Client: What surface does the binder cover on this target, a conserved domain protein from Rhodospirillales?

Target: MRTFTIADPEDGRLTRELGVLDLPGGGRLRIGTALLPAGARIPDAGASLHAGHELSVILSGRAETESGGEAAVIGGGMVSVIPAGEPHVAVVREEMRLVYFMLEPAS

Starting binder, 64 residues: NFKRNGDTLTVEDQIPLLKIAMKGLREAYARKGKTEEQVEEGRRIMKPLEQALARLEEIAKEEQ

Predicted complex (target, then binder):
């Protein structure tokens, strides 16, 4: 049996980038972790918006989200997909741990 | 490469996590009631992920 520990963000950071894979077409795949404290609103104000597609494998926790005008509750055992350019916000109800994949297209 | 508690998260360790994420994407965009535009959006996201997975699998073989 082989095991590994998924590293949490350190020093109060919400995210930790674990690596970047360059893709043949000039895009990139970023992998990292997030540890989102209960009670947090992410972002603190407004909405988050990024140029890449974000896939998150949610390991534990619970958050209320609004993304692209659609509300949802996300938690452990779910995969969330936020397309590039889609505004999103989360209110964390139970401390959330996830692994994200950020797919950045070639520009 | 990646490091976790002094160790690097290997390409071999990333592959199953990426596969789980891609399975979730496939299911989210293949559900009943999706518009043709939504299905195409899922396909556009999936294509470069398939390239990324193939590249990770190549790297994993080379490191053996």
């Amino acid at each position: 049996m082989r095991t590994f520990t998924i590293a949490d963000p350190e020093d109060g950071r919400l995210t930790r980038e674990l690596g970047v894979l360059d893709l043949p077409g000039g895009g990139r795949l970023r992998i990292g972790t997030a540890l989102l404290p209960a009670g947090a609103r992410i972002p603190d104000a407004g909405a988050s918006l990024h140029a890449g597609h974000e896939l998150s494998v949610i390991l534990s926790g619970r958050a209320e989200t609004e993304s692209g005008g659609e509300a949802a509750v996300i938690g452990g055992g779910m995969v969330s997909v936020i397309p590039a350019g889609e505004p999103h916000v989360a209110v964390v109800r139970e401390e959330m741990r996830l692994v994200y994949f950020m797919l950045e297209p070639a520009s | 490469n990646f490091k976790r508690n002094g160790d690097t998260l290997t390409v071999e360790d990333q592959i199953p996590l990426l596969k789980i994420a891609m399975k979730g994407l496939r299911e989210a965009y293949a559900r009943k009631g999706k518009t043709e535009e939504q299905v195409e959006e899922g396909r556009r996201i999936m294509k470069p992920l398939e390239q990324a997975l193939a590249r990770l699998e190549e790297i994993a073989k080379e490191e053996q």

Consultant: A largely hydrophobic face of strands, including target F4, L21, L55, V57, F101 and L103, covered by two binder helices and a loop. Every structure and outcome here is a computed prediction, with no lab measurement behind it. Each variant adds edits to the parent, the best binder so far. Edited residues are the binder's, and those they touch are the target's.

Client: Binder E12 grazes target R2, and L56 rests on target L21. Would E12→I with L56→F strengthen binding?

Consultant: No, it is predicted to weaken greatly, with no reliable pose. Losing an acid near arginine or adding bulk at 56 could be responsible.

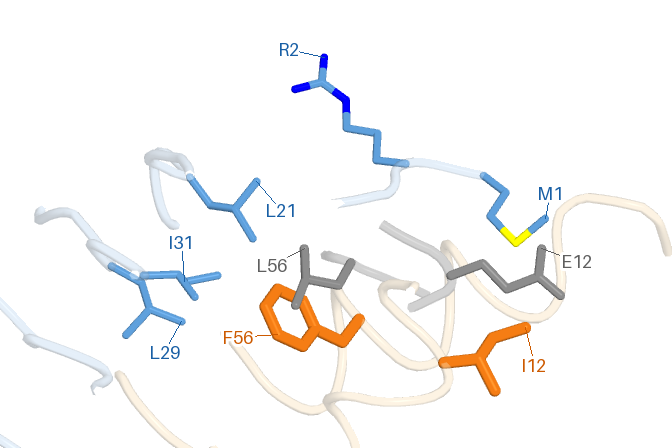
E12→I and L56→F near target R2, L21 and I31, with old side chains gray, new ones orange and target residues blue. The close-ups each come from a single predicted structure, whose polar contacts are dashed; the text counts only contacts that most of the models share.

Client: Binder P48 lies against target L103. Does E12→M with P48→L undermine the parent?

Consultant: Yes, predicted binding falls. Both replacements keep the same partners, and binder T8 gains target L18, so the contacts leave the decline unexplained.

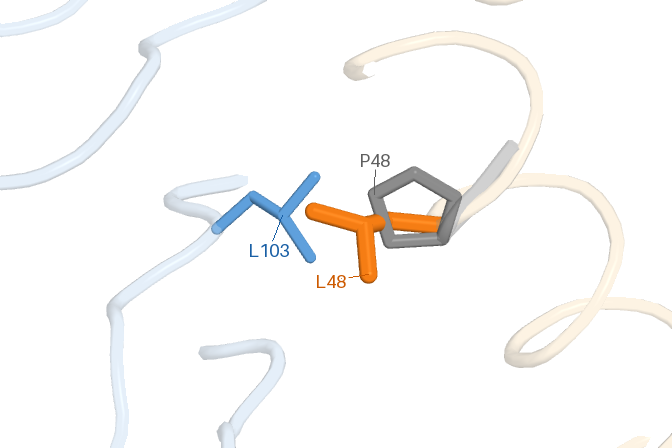
P48→L beside target L103.

Client: Binder N1 and R4 have no steady partners. Are N1→M and R4→F bad news?

Consultant: Yes, modelled binding suffers. The methionine finds nothing, the phenylalanine only brushes target L18 and G19, and binder F2 leaves G19. The extra hydrophobic surface seems to go mostly unburied.

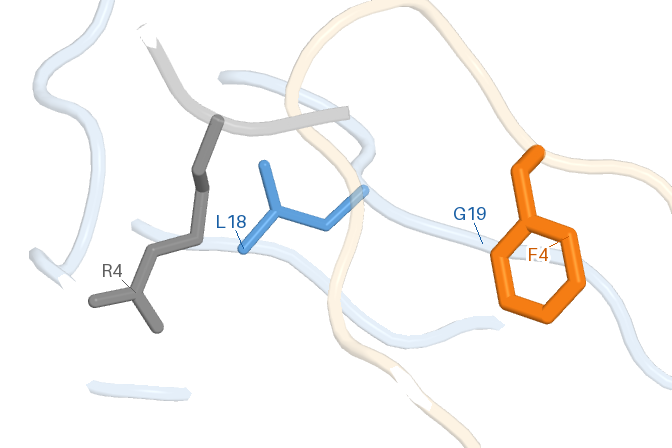
R4→F near target L18 and G19, with the old binder overlaid on the new pose.

Client: In the binder's helices, A21 meets target L55 and F101, and I45 meets H53. Do R4→I, A21→S and I45→E hurt or help?

Consultant: They hurt badly in the prediction, leaving no dependable placement. A hydroxyl between nonpolar side chains may be costly, though any of the three edits could matter.

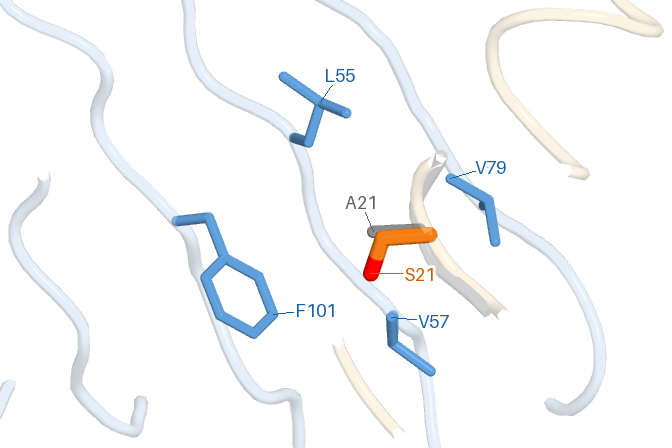
A21→S near target L55 and F101, overlaid on the parent's pose.

Client: Binder I20 contacts target V57, L49 contacts L55 and L103, and A52 skims L21, L23 and L29. Would I20→G, L49→E and A52→L tighten binding?

Consultant: No, it is expected to be far weaker, and no convincing pose emerges. Glycine removes packing and destabilizes helices, while glutamate puts charge among leucines; either is a plausible cause.

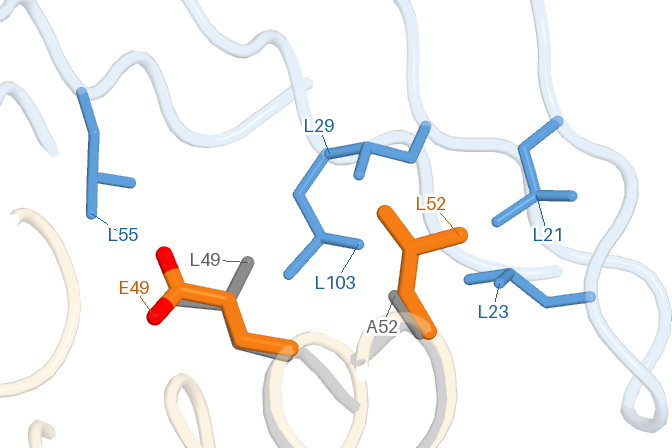
L49→E and A52→L near target L29, L55 and L103, overlaid on the parent's pose.

Client: Binder L25 sits on target L55 and V81. Does L25→I, with R4→I at that partnerless position, undermine the parent?

Consultant: Yes, severely: the predicted pose becomes uncertain. Isoleucine branches near the backbone and may fit poorly at 25, but R4→I now appears in two failed variants.

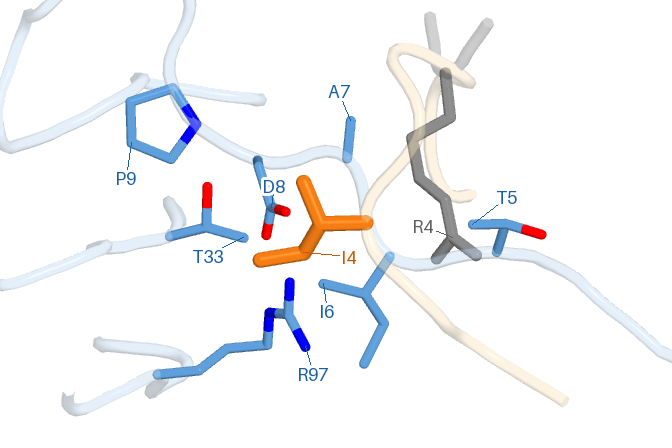
R4→I near target T5, I6 and A7, overlaid on the parent's pose.

Client: Binder F2 touches target G19, while A28 has no regular partner. Is F2→I with A28→F bad news?

Consultant: No, predicted binding rises, and this becomes the parent. I2 holds no steady contact, but F28 reaches target V81 and P83. Binder Y29 and E41 also gain hydrogen bonds to target H53, although E41 leaves P83 and L49 leaves L55. The ring probably covers hydrophobic surface beyond alanine's reach.

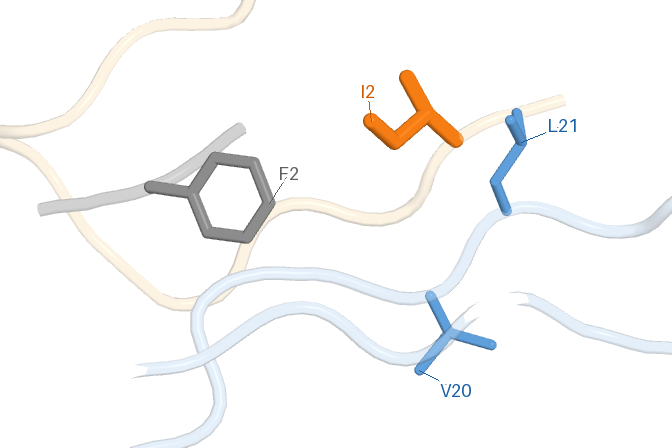
F2→I near target V20 and L21, with the old binder overlaid on the new pose.

Client: Binder P16 is free of the target, P48 meets L103 and L56 meets L21. Do P16→A, P48→V and L56→F hurt or help?

Consultant: They hurt predicted binding greatly. A16 stays free, V48 adds target L23 and F56 adds I31, but binder E12 loses its salt bridge to target R2, and L9 leaves target L18. Both variants with F56 fare badly, which casts suspicion on it without isolating it.

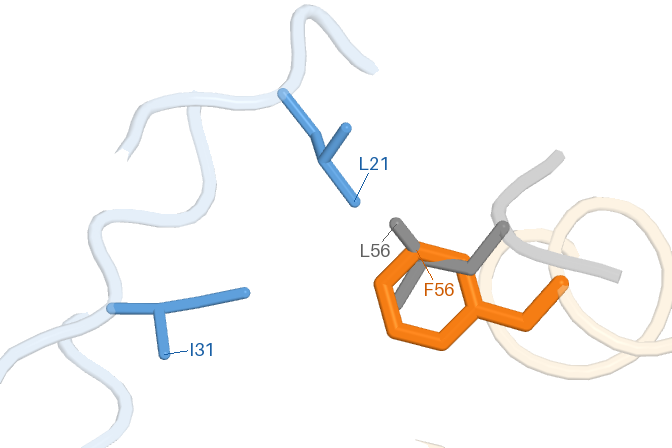
L56→F beside target L21 and I31.

Client: Binder A21 faces target L55 and F101, and F28 covers V81 and P83. Would A21→T with F28→I strengthen binding?

Consultant: No, the prediction is much weaker and has no trustworthy pose. Threonine may crowd a tight spot, and isoleucine may fall short of the ring's reach.

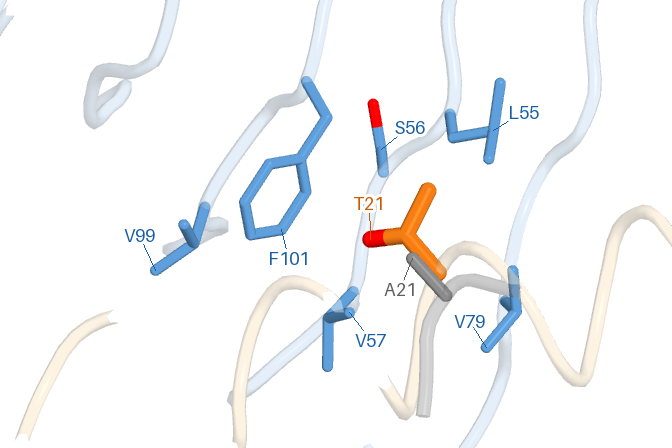
A21→T near target L55, V57 and F101, overlaid on the parent's pose.

Client: Binder G24 lightly touches target V79 and V81. Does G24→S, with A21→G opposite L55 and F101, undermine the parent?

Consultant: Yes, heavily; the modelled binder no longer settles in place. Perhaps 21 needs its methyl group, or 24 has no room for a side chain.

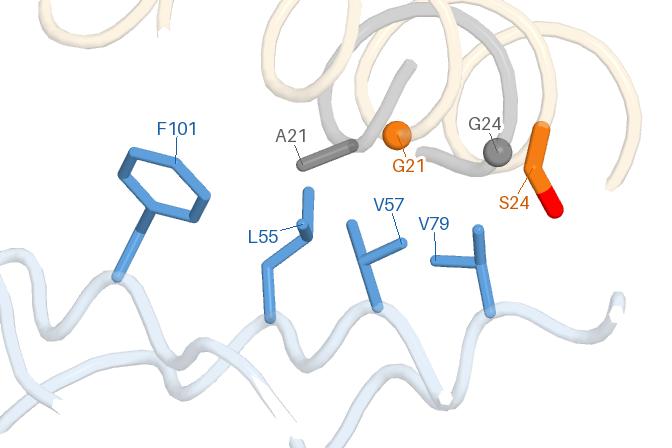
A21→G and G24→S near target L55, V79 and F101.

Client: Binder I45 now contacts target H53 and L103, and P48 contacts L103. Are I45→V and P48→E bad news?

Consultant: No, computed binding improves, and both edits carry forward. Each position keeps its partners. Binder Y29 gains packing against target H53, while E41 loses its hydrogen bond there and Q51 leaves target P24. Removing a proline may steady the second helix, but that cannot be the whole story, since the variants with leucine or valine at 48 decline.

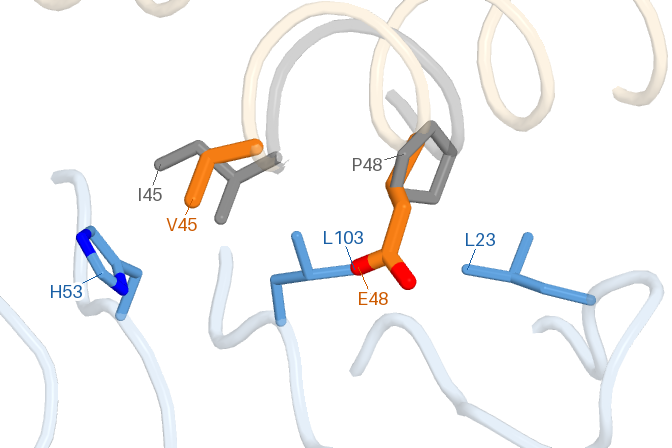
I45→V and P48→E beside target H53 and L103.

Client: Binder K3 forms a backbone hydrogen bond with target V20, and I20 packs against V57. Do K3→T and I20→L hurt or help?

Consultant: Neither, by prediction, so the parent stays. Both contacts survive, probably because a backbone bond depends little on the side chain and leucine supplies similar hydrophobic bulk.

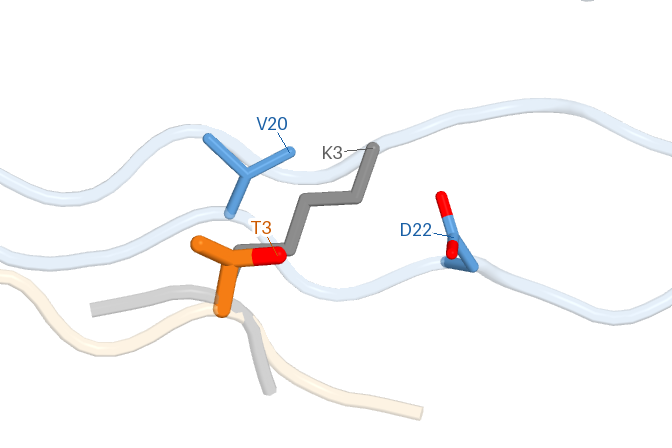
K3→T near target V20 and D22.

Client: Binder Q14 lies on target I31, and A52 skims L21, L23 and L29. Would Q14→E with A52→Y strengthen binding?

Consultant: No, expected binding stays about level, and neither is kept. E14 retains I31. Y52 packs against target L21, L23, R28, L29 and L103 and hydrogen-bonds to R28's backbone. There is apparently room at 52, though charge beside I31 might cancel any benefit.

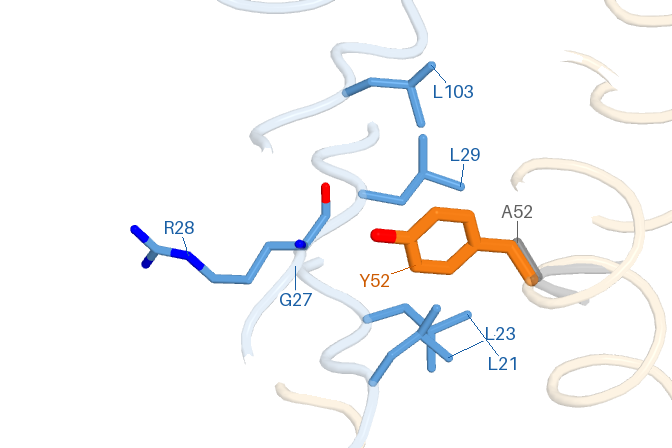
A52→Y among target L21, L23, R28, L29 and L103.

Client: Binder I2 now touches target L21, Q14 touches I31, and Q38 has no steady partner. Do I2→F, Q14→L and Q38→R undermine the parent?

Consultant: No, they build on it in the prediction, giving a new parent with a shifted pose. The restored F2 meets target I6 and L59, L14 spans F4 and I31, and R38 grazes P83. Binder K32 gains a salt bridge to target E70, while K3 loses its backbone bond. Better hydrophobic coverage is a likely reason, but the credit is shared.

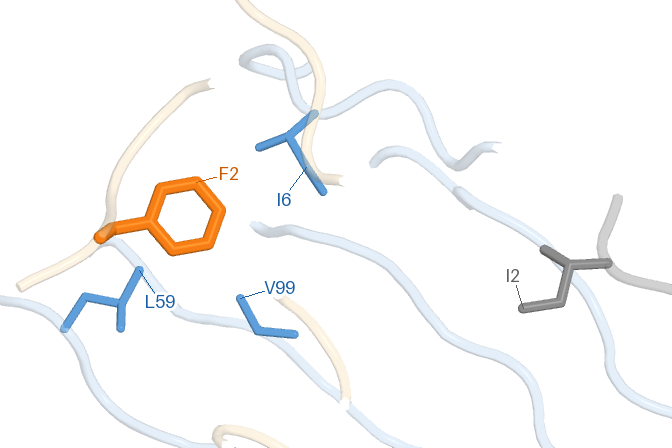
I2→F near target I6 and L59, with the old binder overlaid on the new pose.

Client: Binder T8 rests on target T5, and V45 on H53 and L103. Are T8→E and V45→L bad news?

Consultant: Yes, predicted binding drops. E8 moves to target A7, L45 keeps only H53, and binder E41 loses H53. Leucine may fit this corner less neatly, and new contacts from the binder's first residues do not appear to compensate.

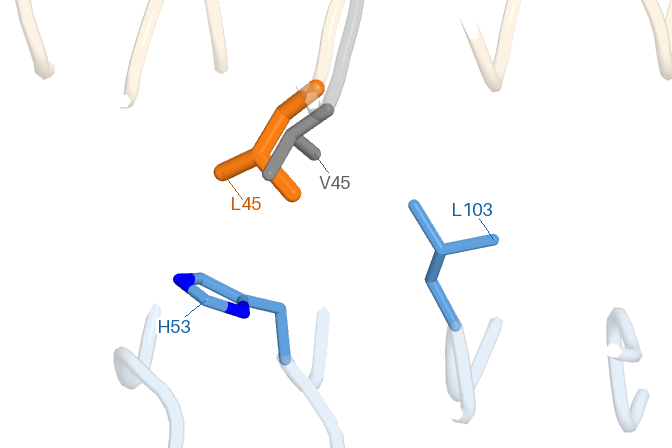
V45→L near target H53 and L103.

Client: Binder D7 makes a backbone hydrogen bond to target I6, and L17 presses on F101. Do D7→L and L17→V hurt or help?

Consultant: They hurt sharply, with no credible pose predicted. Valine may be too short for F101, or losing aspartate may reshape the loop.

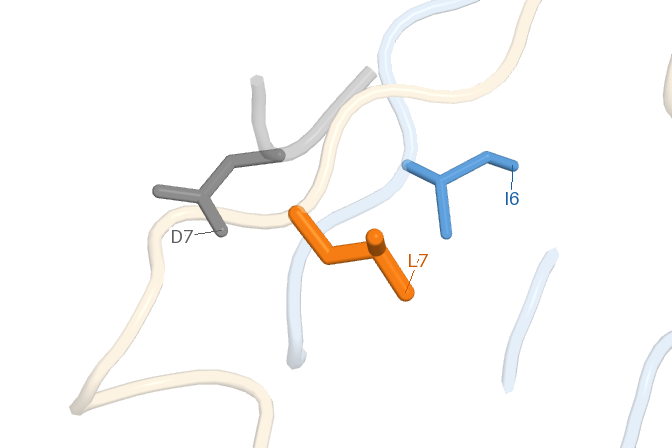
D7→L beside target I6, overlaid on the parent's pose.

Client: Would the same D7→L strengthen binding alongside A21→Y, where alanine meets target L55 and F101?

Consultant: No, modelled binding is far weaker, again without a clear pose. Tyrosine probably overfills the space, though D7→L is also suspect. Every variant changing A21 fares badly, but each carries other edits.

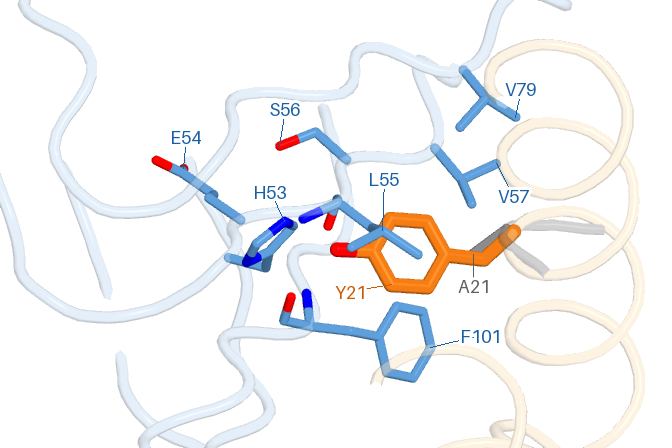
A21→Y near target L55, V57 and F101, overlaid on the parent's pose.

Client: Binder L14 covers target F4 and I31, and L56 covers L21. Does L14→K with L56→D undermine the parent?

Consultant: Yes, drastically; the prediction finds no secure arrangement. Both edits put charges against nonpolar residues, where shedding water is likely expensive.

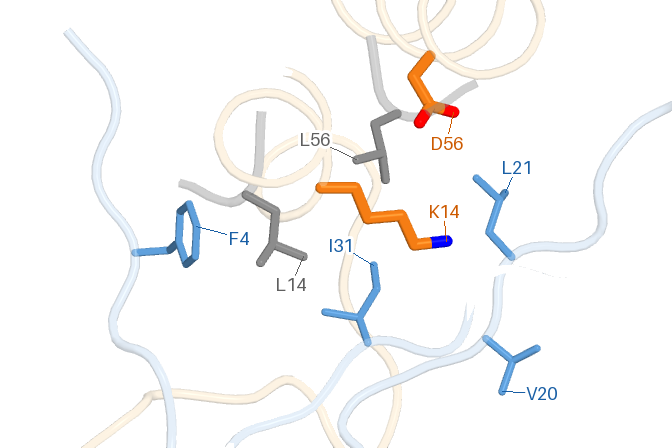
L14→K and L56→D near target F4, L21 and I31.

Client: Binder L9 has a backbone hydrogen bond to target F4 and packs against I6, while E48 touches L103. Are L9→F and E48→K bad news?

Consultant: No, the predicted effect is neutral, and the parent stays. F9 trades those contacts for target L18. K48 keeps L103, adds L23 and hydrogen-bonds to the backbones of P24 and G26. Gains and losses may balance, and 48 seems to accept either charge.

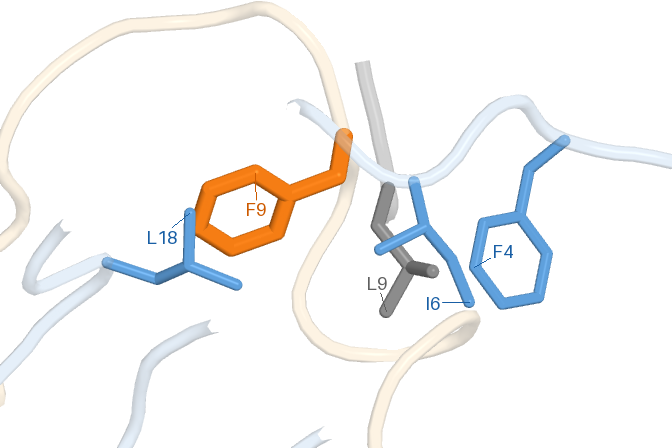
L9→F near target F4, I6 and L18.

Client: Which design is best overall?

Consultant: The one carrying Q14→L, A28→F, Q38→R, I45→V and P48→E, with F2 restored. It is predicted to bind far better than the start, with a confident interface.

Final binder: NFKRNGDTLTVEDLIPLLKIAMKGLREFYARKGKTEERVEEGRRVMKELEQALARLEEIAKEEQ

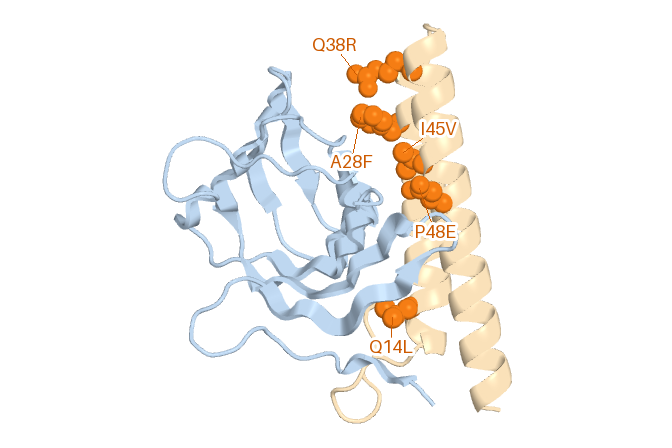
The final complex, with the target pale blue, the binder pale orange and side chains differing from the start as orange spheres.

Client: What does this target want from a binder?

Consultant: The predictions favor a well-fitted hydrophobic face, though combined edits leave individual preferences tentative. On the first helix, that means leucine at 14 against target F4 and I31, leucines at 17 and 18 against F101, isoleucine or leucine at 20 against V57, and leucine at 25 against L55 and V81. They favor keeping A21 and G24 small, with a ring at 28 over target V81 and P83.

On the second helix, they favor valine at 45 by target H53, a long charged side chain at 48, and leucines at 49 and 56 against target L103 and L21. Around the edge, binder Y29 hydrogen-bonds to target H53, K32 pairs with E70, and the loop holds target F4 and I6 through backbone bonds. The predictions argue against replacing A21, putting charges at 49 or 56, and adding hydrophobic residues at loop positions 4 and 7.